The target, a DUF4411 family protein: MADIYCIDTSALIAAWYERYKPKRFPKLWDQFDQLVTEGRLVSSALVLAECQKRSPELHEWLLEREAMFLAPDQDVQLRSAHIINTYKGLVMAGKEKFAADPFVIATAEVHGYRVVTEEVGPTSLRKIPGVCNDLQVPWCNLIDLFDTEDWTLG

The starting binder, a nanobody: QVQLVESGGALVQPGGSLRLSCAASGFIIIFDTIRWYRQAPGKEREWVAGIISIVGHTKYEDSVKGRFTISRDDARNTVYLQMNSLKPEDTAVYYCAKESNRALRAGELYWGQGTQVTVSS

Modelled complex:
Amino acid sequence: MADIYCIDTSALIAAWYERYKPKRFPKLWDQFDQLVTEGRLVSSALVLAECQKRSPELHEWLLEREAMFLAPDQDVQLRSAHIINTYKGLVMAGKEKFAADPFVIATAEVHGYRVVTEEVGPTSLRKIPGVCNDLQVPWCNLIDLFDTEDWTLG
Amino acid sequence: QVQLVESGGALVQPGGSLRLSCAASGFIIIFDTIRWYRQAPGKEREWVAGIISIVGHTKYEDSVKGRFTISRDDARNTVYLQMNSLKPEDTAVYYCAKESNRALRAGELYWGQGTQVTVSS
């Protein structure tokens, strides 16, 4: 079975603003869009809300692809609460209820997706990779995704 | 158990107003994108309006833009469709819907039972 990817805010921001800007890599964004159309690139509805606050231009692009942002069901909501309580350093104090990171991890855990993140720290329980490793939730970064999907950028 | 229950449909004269309600149970409505559809006799069901999860951004089909307003009351777990300046062509059964919470379930919607709106002289 081909992987289904659950992408976090860090990866979306890094791709859009830093590493793979759409003006320089238009074909890459067509490939992302194809993955969205196939239902293989998803995220949490909380990521869409987080991008609205942080990244207006990216948010506008994502709004046209709203179907990729999954509403957390009851199981995802319960697992997100567990992650918040177990991994205290993952979310800034006072922001737990609508923090996107726990919902990304929980969505992938409950439904069997692979987290895509540009966060660094595979042994840190304050970072998505470390929490994913502790929970045995598969994860990768953007380069890993490109390799898996056999995408070329040039 | 996910349920959506529409209400508020009625017979009204052209130019009149109605407010439809979509009460949700089995899920928390703020987390979901909720859409209104309508189906006139002999026609396919068509999208009318939507309110996007959490962010609350609203979208409208062109023929209702400026006349219909979708809104959300989180405390009542309910979405509304305010319909103003109603026309005979707005006559339809109105349905609210939410999408699946899973990838690869494209086209899988949870539907309400519908509420009849009739605009007639």

The site combined helical target residues, including A45, L46, A49, E66 and H111, with the loop from L70 to D73 and nearby I4 and Y113. Residues are numbered sequentially along each chain, not by an antibody scheme. All structures and effects on binding described here were computed, not measured in a laboratory.

## Trial 1: R102T

R102, in the binder's CDR3, rested against target H111. Compared with the starting design, R102T produced far looser predicted binding. The variant could not be placed reliably on the target. A short, branched threonine may have lacked the reach of arginine.

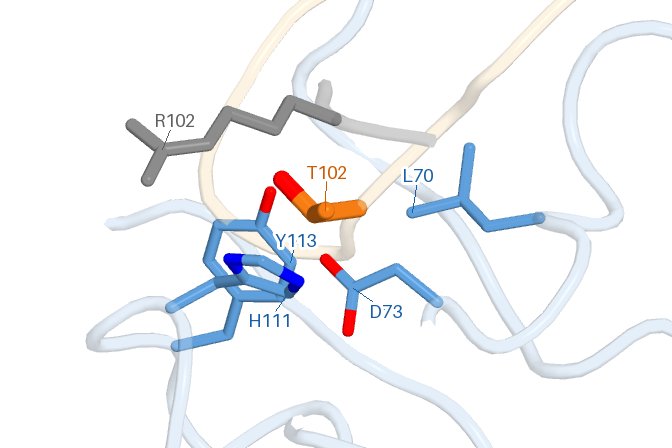
R102T overlaid on the earlier pose, with the old side chain gray, the new one orange, and target L70, D73, H111 and Y113 blue. Here and below, any dashes link polar atoms that lie close in one sampled model; only those that persist from model to model count as bonds in the text.

## Trial 2: R102K

R102K put lysine in place of the same arginine beside target H111. The predicted strength of binding persisted, and the starting design remained the current lead. Lysine also lay against H111, suggesting that a long, positively charged side chain was sufficient.

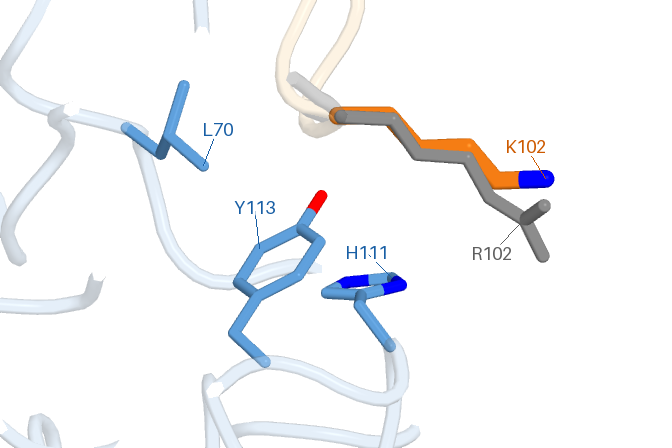
R102K with target L70, H111 and Y113.

## Trial 3: E99R

E99R reversed the charge of a CDR3 residue that only grazed target A67. Modelled recognition of the target was far better, and the variant became the current lead. R99 packed against A67 and formed a salt bridge with target E66, which lost its bridge to binder K59. The gain could have come from removing a negative charge near E66, without necessarily depending on the new bridge.

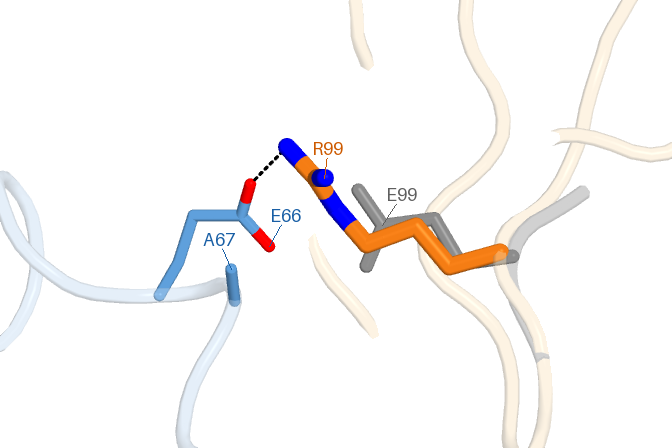
E99R with target E66 and A67.

## Trial 4: F31V

F31V shrank a CDR1 residue whose ring lay among target L46, P72, Q77, F98 and F103. The computed verdict was detrimental. Valine retained only P72, although binder V55 gained a backbone hydrogen bond to target Q52. The smaller side chain probably left this largely hydrophobic patch underfilled.

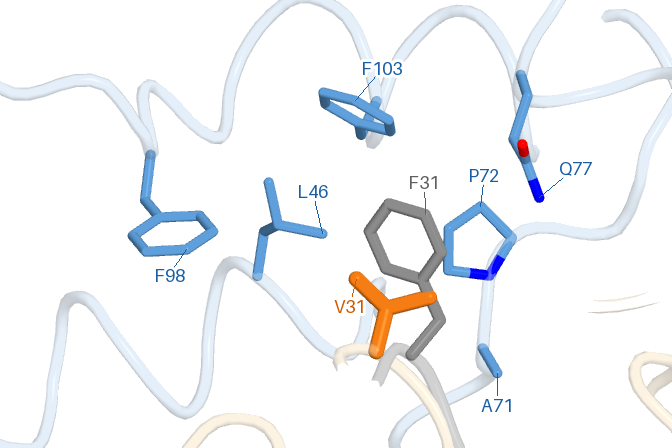
F31V with target L46, A71, P72, Q77, F98 and F103.

## Trial 5: R99A

R99A removed the binder arginine that paired with target E66 and touched A67. The variant was predicted to bind about as well as the current lead, which kept R99. Alanine made no consistent target contact, so the earlier gain probably owed more to losing glutamate than to acquiring arginine.

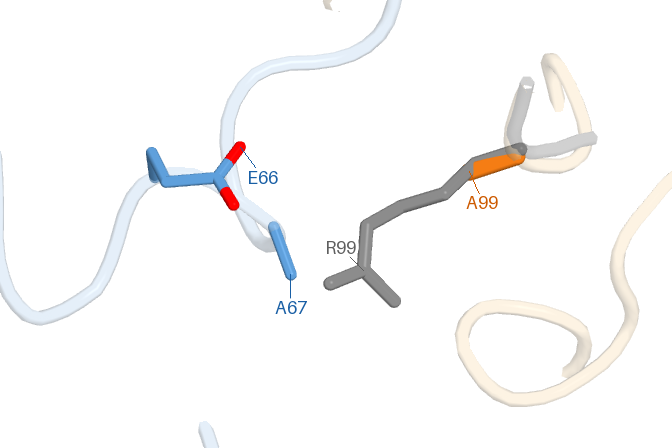
R99A with target E66 and A67.

## Trial 6: T33H

T33, in CDR1, made only glancing contact with target E66. Against the current lead, T33H produced looser predicted binding. Histidine packed against E66 and hydrogen-bonded to it, while binder A103 gained contact with target V42. These added contacts did not explain the loss.

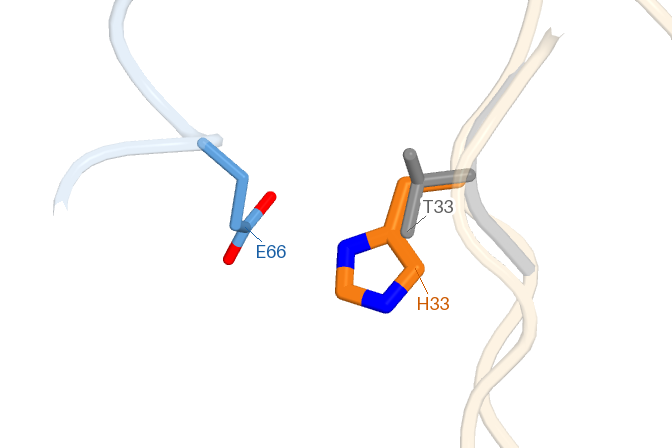
T33H with target E66.

## Trial 7: R102N

R102N exchanged the binder arginine at target H111 for a short, neutral amide. The expected strength of binding fell. Asparagine still touched H111 and added a hydrogen bond to target Y113. Elsewhere, binder N101 gained packing against target A71, and binder F31 lost contact with target L46. The new bond apparently could not replace the length or charge shared by arginine and lysine.

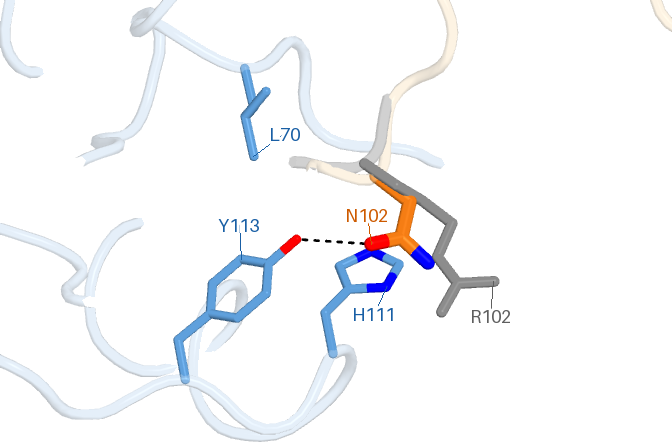
R102N with target L70, H111 and Y113.

## Trial 8: A103K

Binder A103, in CDR3, nestled against target I4 and Y113, with a backbone hydrogen bond to the latter. In the A103K variant, predicted recognition was far poorer. No dependable bound arrangement emerged. A long, charged side chain was probably hard to accommodate where a methyl group had met nonpolar surface.

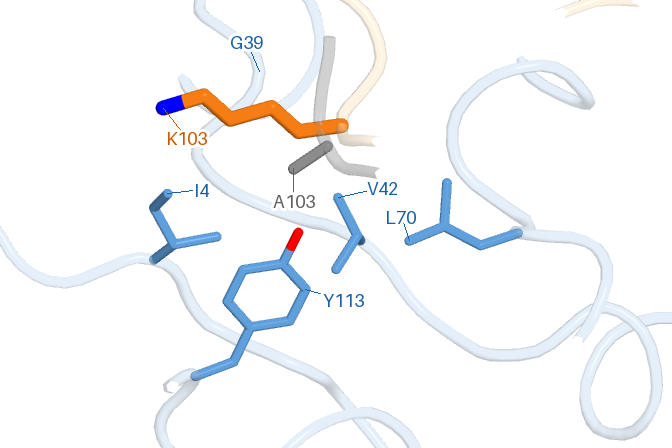
A103K with target I4, G39, V42, L70 and Y113.

## Trial 9: F31I

F31I substituted a branched aliphatic group for the binder ring that touched target L46, P72, Q77, F98 and F103. The prediction judged the edit harmful. Isoleucine kept only P72, while binder V55 gained contact with target H59 and a backbone hydrogen bond to target Q52. As with valine, hydrophobicity seemed insufficient without the breadth of the ring.

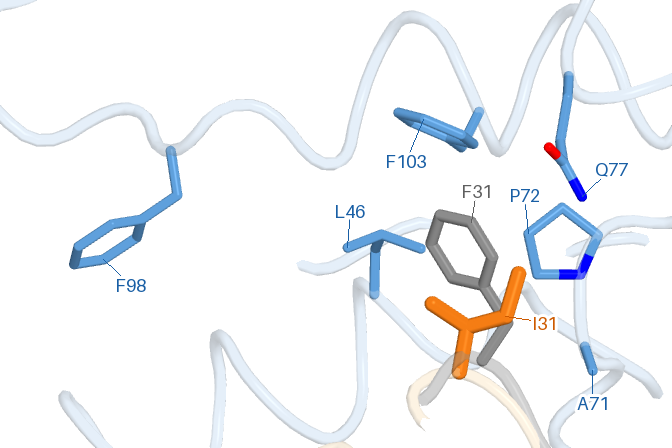
F31I with target L46, A71, P72, Q77, F98 and F103.

## Trial 10: N101K

N101, in CDR3, hydrogen-bonded to the backbone of target A71 and leaned on D73. N101K was predicted to make the nanobody bind far worse. Its position on the target became uncertain. Lysine probably could not reproduce the amide's short-range hydrogen bond, whatever attraction the acidic D73 offered.

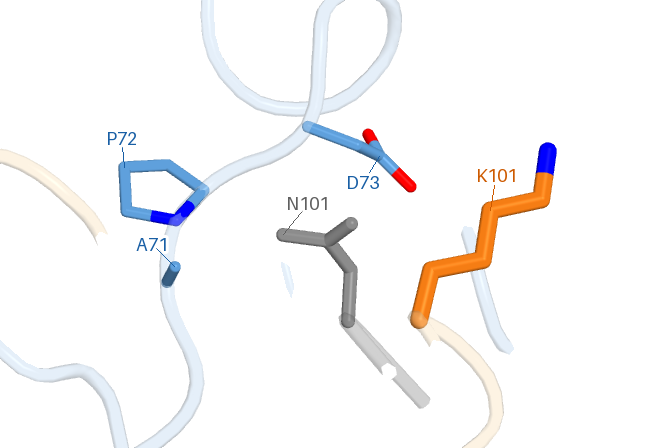
N101K with target A71, P72 and D73.

## Trial 11: D32M

D32M replaced a CDR1 aspartate lying against target A71 with a longer, nonpolar residue. Relative to the current lead, it produced much looser modelled binding. Methionine scarcely reached A71, although binder A103 gained contact with target V42. These modest changes left the size of the loss unexplained; aspartate may have helped to shape its own loop.

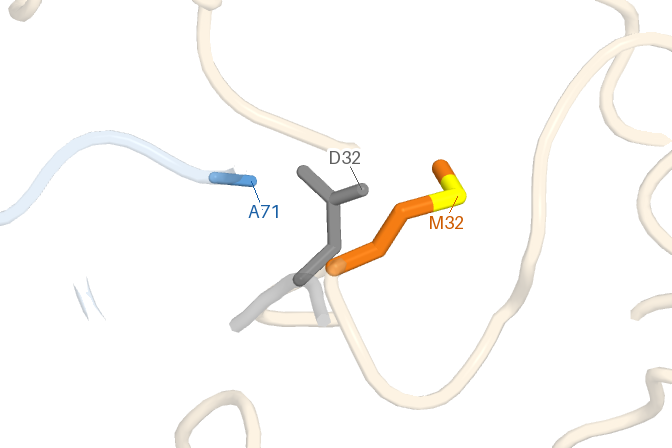
D32M with target A71.

## Trial 12: R99Q

R99Q neutralized the binder residue that bridged to target E66 and packed against A67. Predicted binding strength held roughly steady, and the current lead retained arginine. Glutamine touched A67 and hydrogen-bonded to its backbone. Once again, the salt bridge appeared dispensable.

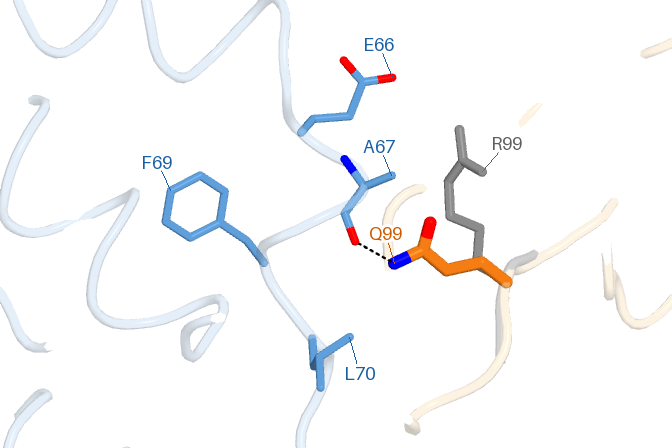
R99Q with target E66, A67, F69 and L70.

## Trial 13: I54Y

I54, in CDR2, sat on the helical target residues A45, L46 and A49. In the I54Y variant, computed recognition was much poorer. No trustworthy pose was available from which to read contacts. Tyrosine was plausibly too bulky, or its hydroxyl too polar, for this compact hydrophobic patch.

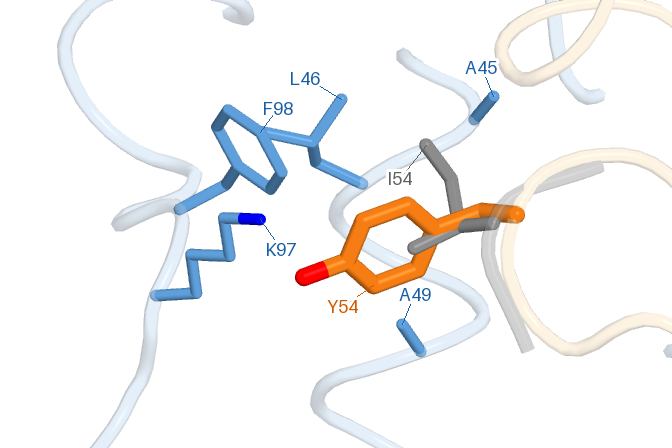
I54Y with target A45, L46, A49, K97 and F98.

## Trial 14: V55Y

V55Y enlarged the neighbouring CDR2 residue, which touched target A49 and Q52. The predicted effect was detrimental. Tyrosine kept A49 but lost Q52, while binder R102 gained a hydrogen bond to target H111. The ring probably fitted the helix surface less closely than valine did.

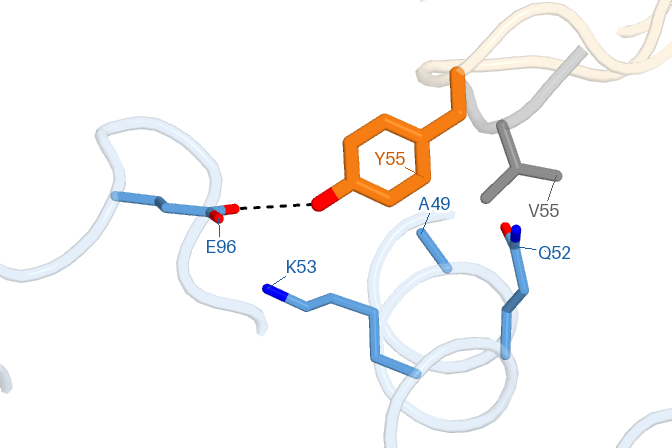
V55Y with target A49, Q52, K53 and E96.

## Trial 15: F31S

F31S put a small polar residue where the binder's ring met target L46, P72, Q77, F98 and F103. The edit was predicted to make binding far worse. The variant found no convincing placement. Serine presumably gave up even the limited nonpolar packing that valine and isoleucine had preserved.

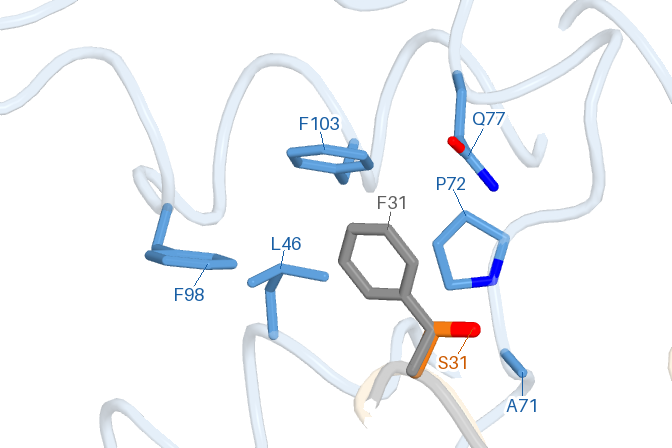
F31S overlaid on the earlier pose, with target L46, A71, P72, Q77, F98 and F103.

## Trial 16: L104G

L104G removed a CDR3 side chain that had touched target I4 and G39 in the starting design but made no lasting contact in the current lead. The edit produced tighter predicted binding and was carried forward. Glycine only brushed G39, so direct contacts did not account for the gain. Less bulk or a freer backbone may have helped the loop to settle.

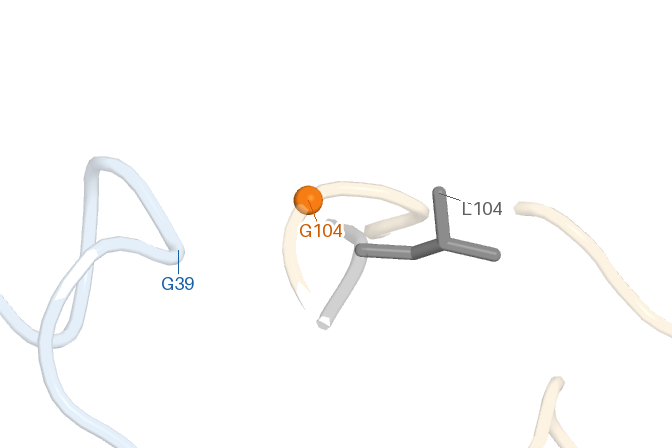
L104G with target G39.

## The resulting design

The best design overall carried E99R and L104G: QVQLVESGGALVQPGGSLRLSCAASGFIIIFDTIRWYRQAPGKEREWVAGIISIVGHTKYEDSVKGRFTISRDDARNTVYLQMNSLKPEDTAVYYCAKRSNRAGRAGELYWGQGTQVTVSS

It was predicted to bind far better than the starting nanobody, with moderate confidence in the modelled interface.

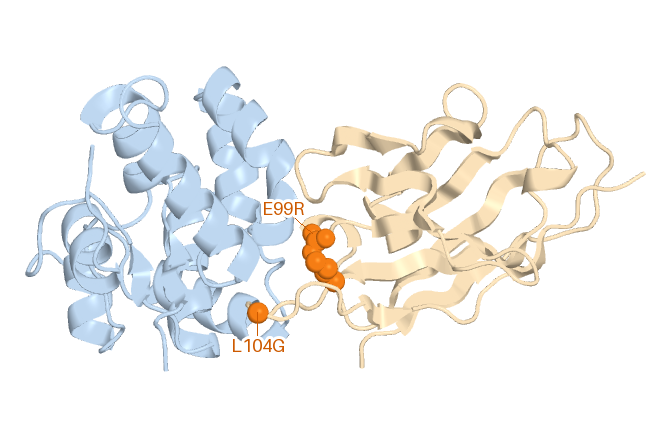
The final complex, with the target pale blue, the binder pale orange, and the E99R and L104G positions as orange spheres.

## What the target wanted

The predictions favored a broad aromatic ring at binder position 31, against target L46, P72 and Q77, and compact aliphatic residues at binder 54 and 55, on the helix around target A49. In CDR3 they favored N101 for its hydrogen bond to the target backbone, a long, positive residue at 102 beside target H111, a small one at 103 against target I4 and Y113, and glycine over leucine at 104.

Near target E66, which also paired with binder R35, the apparent requirement was to avoid negative charge at binder 99, where arginine, glutamine and alanine served about equally. Binder D32 and T33 each fared better than the one replacement tried. The predictions also disfavored shrinking binder 31 or 102, placing tyrosine at 54 or 55, and placing lysine at 101 or 103.